# Substitutions in a minibinder against a streptococcal DUF5085 protein

The target is a DUF5085 domain-containing protein from Streptococcus.

Target sequence: MHQTIGERQTLQYNNVISTFFEVQPNQISQTFESFLTTIFDAHYSANGPFFYCINSDVSGDGNILLQTFLPVKEDHINELPSDYIYQTYFQVLNMVAVRAFGDSEVVISESFQHLFHYINKFQLKVRTPVFYLVTVDESDIYTDLLVGVGSD

Starting binder sequence: MRNLRLLFPMMYTIEEGDETYYVLRMVYEDEDGNVVVYRYIYVPDDDEPVVIIIKVYDKNGKLKKAEKIELRRRRRR

Predicted complex (target, then binder):
């Protein structure tokens, strides 16, 4: 794959709804569906891409801490579960990023390893989890992998 | 392990004294529903790991196996 790493990237959106899930790794896909259904049933409208990150190592009982995000058009909080978080804006600066063409395991893995080896080669410090930002354009699916890094 | 399906990867850095280590974590599911976690530990600017840690959890989340492989940078003659 001939992918250029983007430097000095920013992840920034207004009106972001998010929450945390403690789940088994094989429950990730159904967790995404549950998250989005909850938001849309509360009558929010998407105003940006769905994205997520994994915030923890695998625990002793096999669970991970997953955080999911959706930018929405609405600028208020209504009728969401109490553990849902609303942020007027979400921002992560100074990121390195790579775009995966698709959402398959193989493509994501290749892009992730490319990003990892870039970070290692240039001795950057990982400051955030890796964010996965899913974009659908007509029939094409893209997954952007972004991670905040420390500069000197 | 005949077939492993990747569930997700992770990356992070570890600071130890003056040294930074880079960790690539690959989480897989095997044919029996076990979760198999590989951690590859690298020194900076090196494309080969110096340590590999492998943990296998059964479908109930119980640790079944843990293994640590220390790799050497020098080759045998």
């Amino acid at each position: 794959m001939h992918q250029t790493i983007g430097e000095r990237q920013t992840l920034q959106y207004n009106n972001v709804i998010s929450t945390f899930f403690e789940v088994q790794p094989n429950q990730i896909s159904q967790t995404f569906e549950s998250f989005l259904t909850t938001i849309f049933d509360a009558h929010y409208s998407a105003n940006g891409p769905f994205f997520y990150c994994i915030n923890s190592d695998v625990s002793g009982d096999g669970n991970i801490l997953l955080q999911t995000f959706l930018p929405v058009k609405e600028d208020h909080i209504n009728e969401l579960p109490s553990d849902y978080i609303y942020q007027t804006y979400f921002q992560v600066l100074n990121m390195v990023a790579v775009r995966a063409f698709g959402d398959s395991e193989v493509v994501i893995s290749e892009s992730f390893q490319h990003l990892f080896h870039y970070i290692n080669k240039f001795q950057l410090k990982v400051r955030t989890p890796v964010f996965y930002l899913v974009t659908v354009d007509e029939s094409d699916i893209y997954t952007d992998l972004l991670v905040g890094v420390g500069s000197d | 392990m005949r077939n492993l399906r990747l569930l997700f990867p992770m990356m992070y850095t570890i600071e130890e004294g003056d040294e930074t280590y880079y960790v690539l974590r690959m989480v897989y599911e095997d044919e029996d529903g076990n979760v198999v976690v590989y951690r590859y530990i690298y020194v900076p600017d090196d494309d080969e790991p110096v340590v590999i840690i492998i943990k296998v959890y059964d479908k109930n989340g119980k640790l079944k196996k843990a293994e640590k492989i220390e790799l050497r940078r020098r080759r045998r003659r």

All structures and binding outcomes here are computational predictions, not experimental measurements.

## P44A

Changing P to A at binder position 44 leaves predicted binding about the same. Either loop residue rests against target Q123, so the proline ring appears dispensable. The starting design remains the current lead.

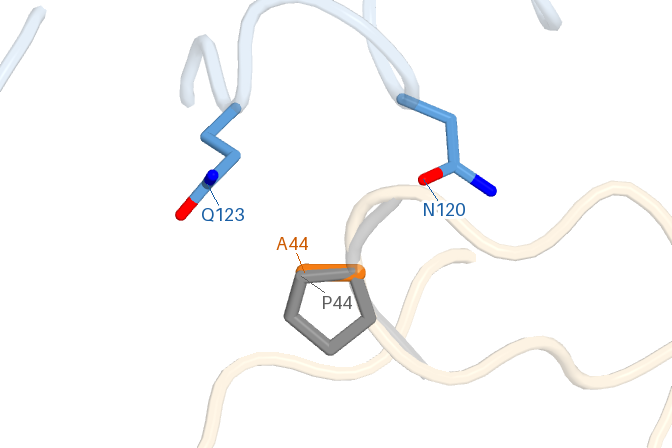
P44A near target N120 and Q123, with the old side chain gray, the new one orange and target residues blue. Here and below, any dashes link polar atoms that lie close in one sampled model; the text goes by what most predictions agree on, which may be fewer bonds.

## M11L

With M to L at position 11, the modelled interface deteriorates sharply. M11 extends from the binder's first strand into a hydrophobic patch formed by target F112, L115, F116, I119, V126 and V130. Leucine loses L115, I119 and V130, suggesting that a shorter, branched side chain cannot match methionine's flexible reach.

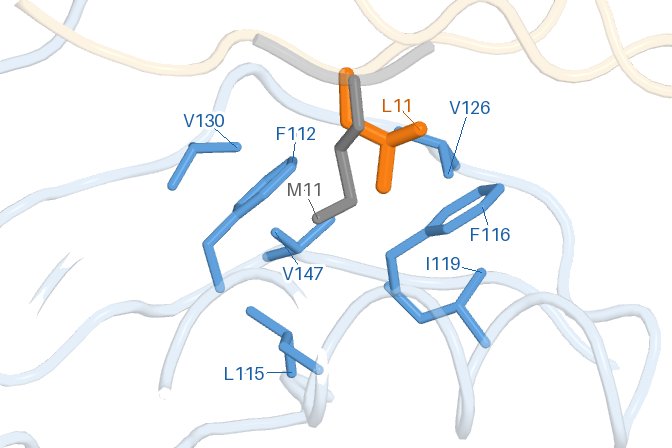
M11L among target F112, L115, F116, I119, V126, V130 and V147.

## D46E and Y57W

Combining D to E at position 46 with Y to W at position 57 gives a much poorer predicted binder. The backbone hydrogen bond from binder loop residue 46 to target N120 disappears. On the fourth strand, W57 reaches target G60, D61 and G62, where tyrosine had no stable contact. Either the lost bond or the added bulk could be responsible.

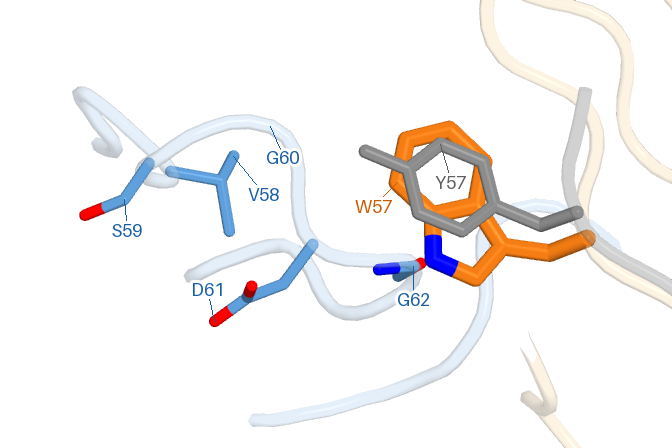
Y57W beside the target loop from V58 to G62.

## T13Q

Substituting T to Q at position 13 makes little difference to the modelled interface. Threonine contacts target V126, while the longer glutamine also meets K125 and hydrogen-bonds to the backbone of L124 and V126. Losses may offset these gains, as binder M11 leaves V126 and binder Y22 loses its bond to target Q123. The current lead stands.

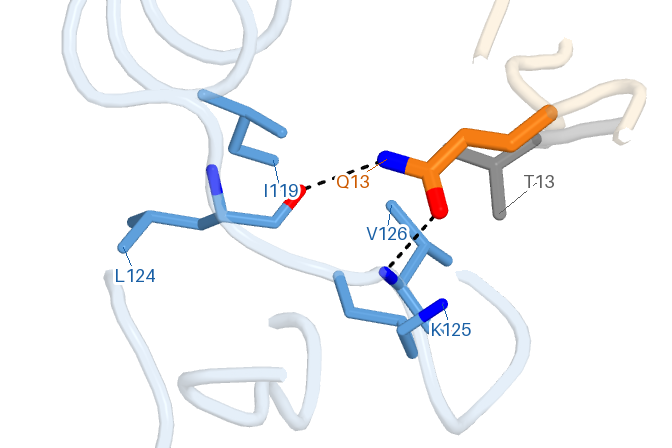
T13Q with target I119, L124, K125 and V126.

## R25A

The modelled interface improves with R to A at position 25, on the second strand. Arginine's salt bridge to target D57 is gone, and alanine makes no lasting contact. However, binder Y12 now hydrogen-bonds to D57, and binder L7 and P9 gain target N26 and I108, respectively, although a few other contacts lapse. Removing the long side chain may let the first strand settle more favorably, while binder R39 still pairs with D57. This mutant becomes the current lead.

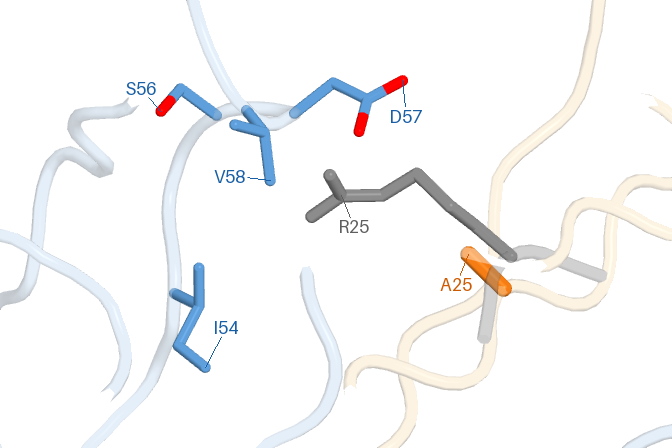
R25A near target I54, S56, D57 and V58.

## Y12K

A change of Y to K at position 12 yields a comparable predicted binder and is not retained. A salt bridge replaces tyrosine's hydrogen bond and packing with target D57, which seems to accept either partner.

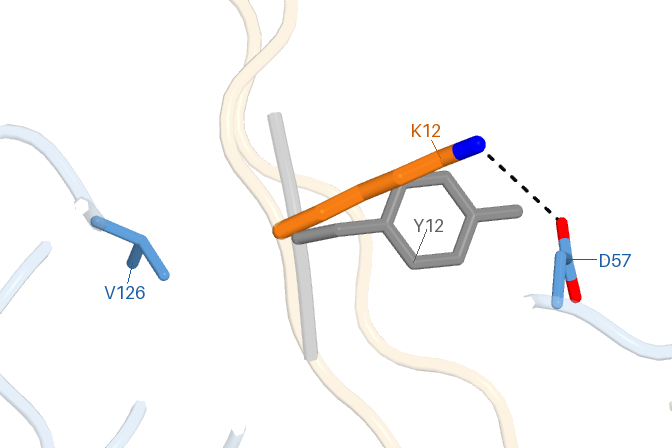
Y12K with target D57 and V126.

## L6Y and R39I

The mutant carrying L to Y at position 6 and R to I at position 39 is expected to be a far weaker binder. Y6 still touches target E105 but loses leucine's backbone hydrogen bond to it and the contact with S109. I39 cannot form arginine's salt bridge to target D57. Binder L7, P9 and M11 also lose contacts, suggesting a displaced first strand, though neither substitution can be singled out.

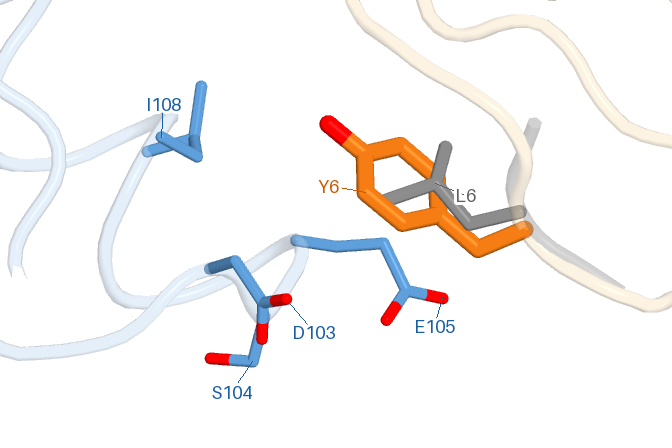
L6Y near target D103, S104, E105 and I108, with the old binder superimposed on the new pose.

## P9S and V43Y

Predicted binding holds steady with P to S at position 9 and V to Y at position 43, and neither is kept. Serine gives up target I108 but preserves the F112 contact and the backbone hydrogen bond to target Y132, which may matter more than the ring. Either residue at loop position 43 only grazes target N120.

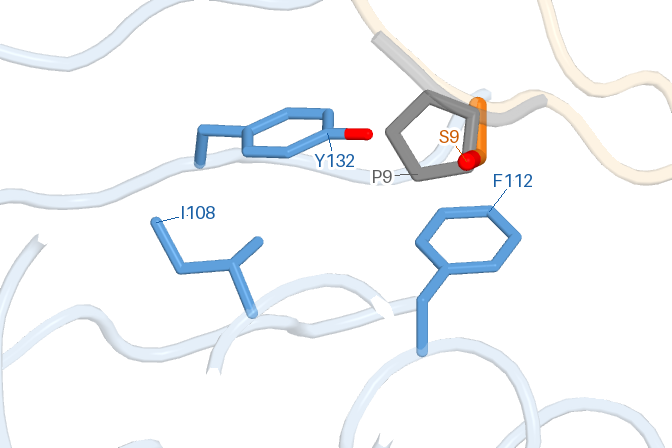
P9S with target I108, F112 and Y132.

## Y42F

For Y to F at position 42, the modelled interface is essentially unchanged, as is the current lead. Both rings lie against target F116 and H117 from the binder's third strand, so the hydroxyl appears unnecessary.

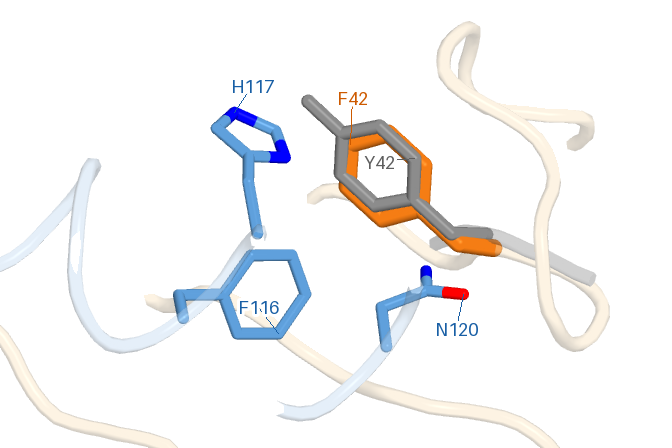
Y42F beside target F116, H117 and N120.

## L7V and L24P

Together, L to V at position 7 and L to P at position 24 make a much poorer predicted binder. V7 trades target P25 and N26 for I28, P24 loses target Q113, and binder M11 withdraws from target L115 and V130. Proline lacks a backbone NH and may distort the second strand, but the shorter residue at position 7 could also contribute.

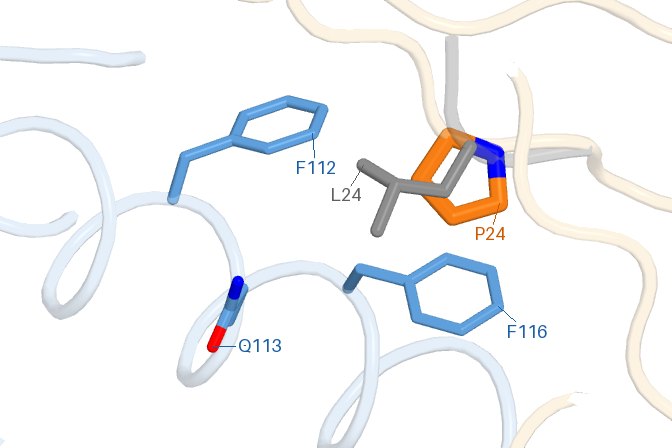
L24P facing target F112, Q113 and F116.

## M11L and V43P

The modelled interface deteriorates when M to L at position 11 accompanies V to P at position 43. Leucine again misses target L115, I119 and V130, while position 43 stays marginal to target N120. The earlier single substitution points to L11 as the likely cause. The drop is smaller here, but the current lead also differs, so proline cannot be credited with a rescue.

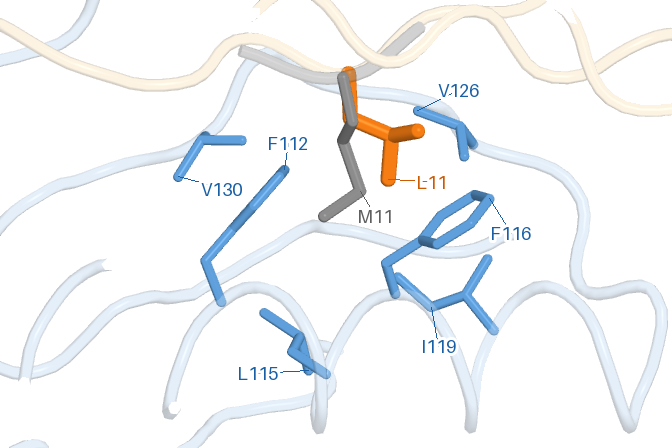
M11L with target F112, L115, F116, I119, V126 and V130.

## Y42K and V43K

Introducing Y to K at position 42 and V to K at position 43 is expected to produce a weaker binder. K42 keeps target F116 but loses H117, while K43 gains a backbone hydrogen bond to target N120. Since phenylalanine is tolerated at position 42, losing the aromatic ring is a plausible cause, although the adjacent positive charges may also matter.

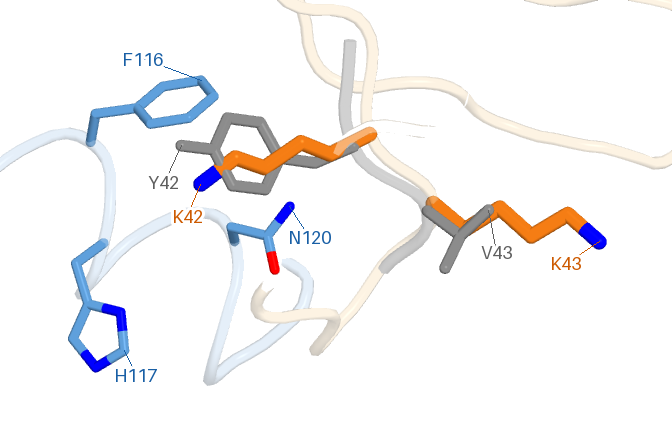
Y42K and V43K near target F116, H117 and N120.

## N60D

Predicted binding hardly moves with N to D at position 60. Both loop residues merely brush target Q24, so the added charge probably has little to interact with. The substitution is not kept.

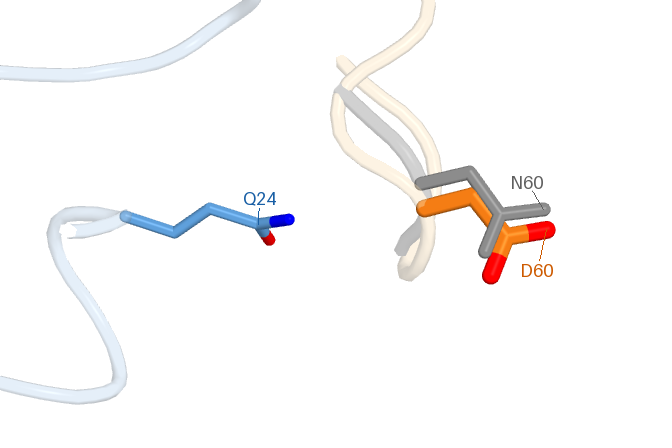
N60D near target Q24.

## D47K

The charge reversal D to K at position 47 is likewise neutral for the modelled interface and is not adopted. Neither side chain engages the target consistently from this loop.

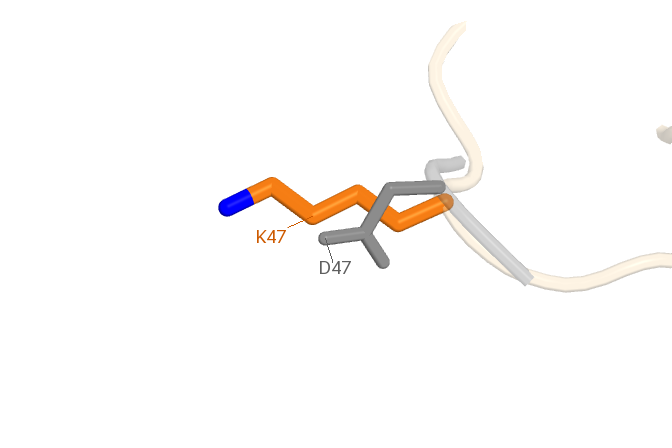
D47K, with no target residue close enough to be drawn.

## G61N

Changing G to N at position 61 makes the modelled interface deteriorate severely. Glycine only skims target Q24, G60, D61 and G62, asparagine has no stable contact, and binder D46 loses its backbone hydrogen bond to target N120. These contacts do not explain so large a drop. The loop may need glycine's small size or backbone freedom.

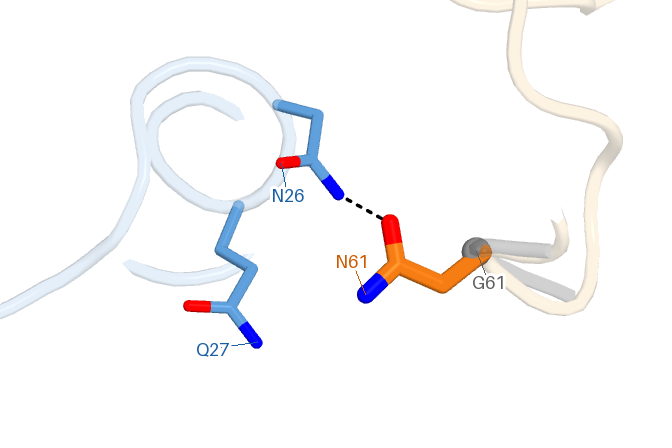
G61N near target N26 and Q27, with the old binder superimposed on the new pose.

## M11Y

A far weaker binder is expected from Y replacing methionine, the substitution M to Y at position 11. The mutant cannot be placed reliably on the target, so its contacts are unknown. A rigid ring with a polar tip may fit poorly where methionine meets target F112, L115, F116, I119 and V130.

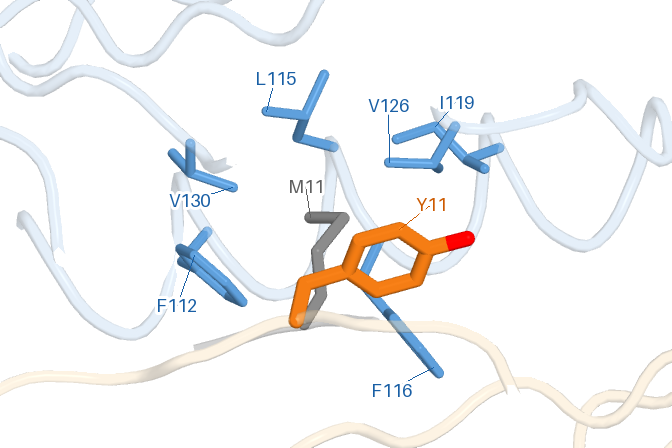
M11Y with target F112, L115, F116, I119, V126 and V130.

## M26L and P44S

Pairing M to L at position 26 with P to S at position 44 gives a poorer predicted binder. On the second strand, M26 lightly touches target S109 and Q113, and leucine keeps only the latter. S44 still meets target Q123, while binder P9 loses target I108. These small shifts do not clearly explain the result or implicate either substitution.

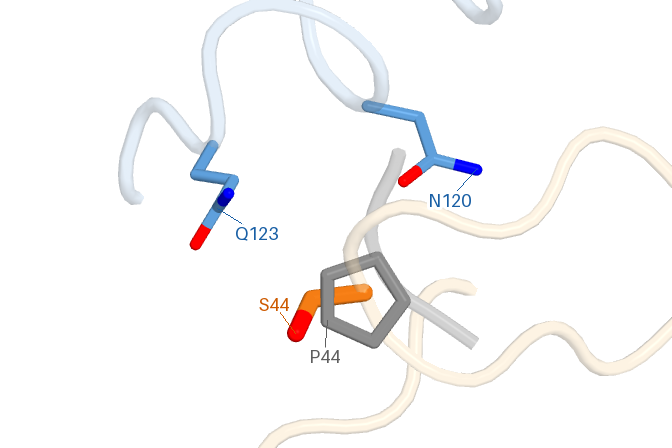
P44S beside target N120 and Q123.

## T13Q and D45G

With T to Q at position 13 and D to G at position 45, the modelled interface improves. Q13 adds contact with target K125 and a hydrogen bond to the V126 backbone. G45 preserves aspartate's backbone hydrogen bonds to target N120, and binder Y22 regains its bond to the backbone of target Q123. Glycine may help the loop settle, but it is never tested alone, and Q13 was neutral in the starting design, so the gain belongs to the pair. Both are carried forward.

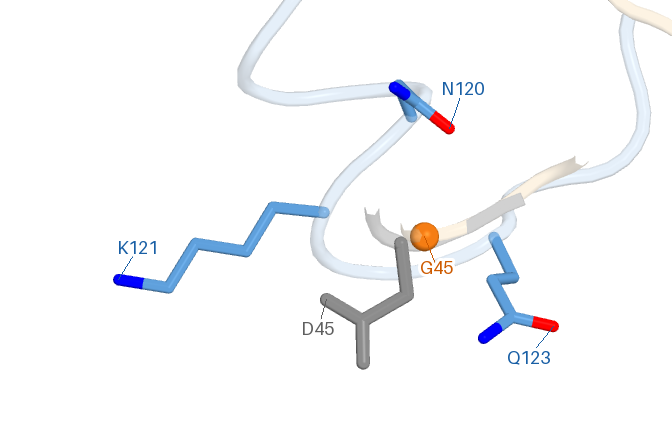
D45G near target N120, K121 and Q123.

## The resulting design

The best design carries T13Q, R25A and D45G. It is expected to be a much stronger binder than the starting design, and its interface is modelled with confidence.

Final binder sequence: MRNLRLLFPMMYQIEEGDETYYVLAMVYEDEDGNVVVYRYIYVPGDDEPVVIIIKVYDKNGKLKKAEKIELRRRRRR

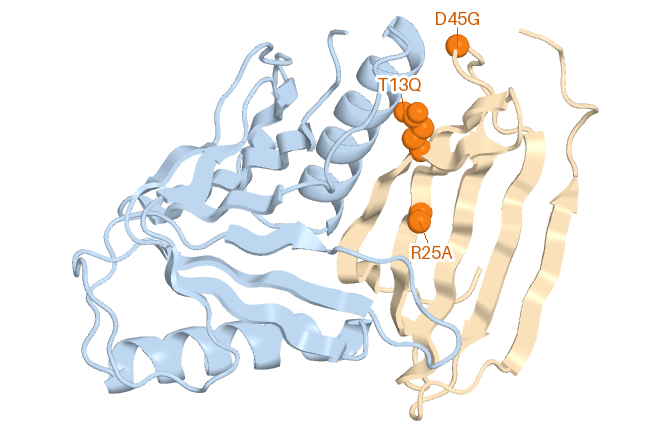
The final complex, with the target pale blue, the binder pale orange and side chains that differ from the start as orange spheres.

## What the predictions favor

The predictions favor a long, flexible hydrophobic residue at binder position 11, reaching the target patch around F112, L115, F116 and I119. Methionine suits it, whereas leucine and tyrosine do not. Binder Y22, L24 and an aromatic ring at position 42 cover the same target helix, while L6, L7 and F8 extend the first strand's hydrophobic contacts.

Around this core, the favored design uses backbone hydrogen bonds from binder positions 6, 9, 45 and 46 to target E105, Y132 and N120. Binder Q13 and Y22 bond to the backbone of the target's Q123 to V126 loop. Target D57 pairs with binder R39 and tyrosine or lysine at position 12, and alanine is preferred over another arginine at position 25.

Glycine is best kept at binder position 61, whereas positions 47 and 60 tolerate charge changes. Proline at position 24, tyrosine at 6, isoleucine at 39, tryptophan at 57 and lysine at 42 warrant caution, although each appears only within an unfavorable pair.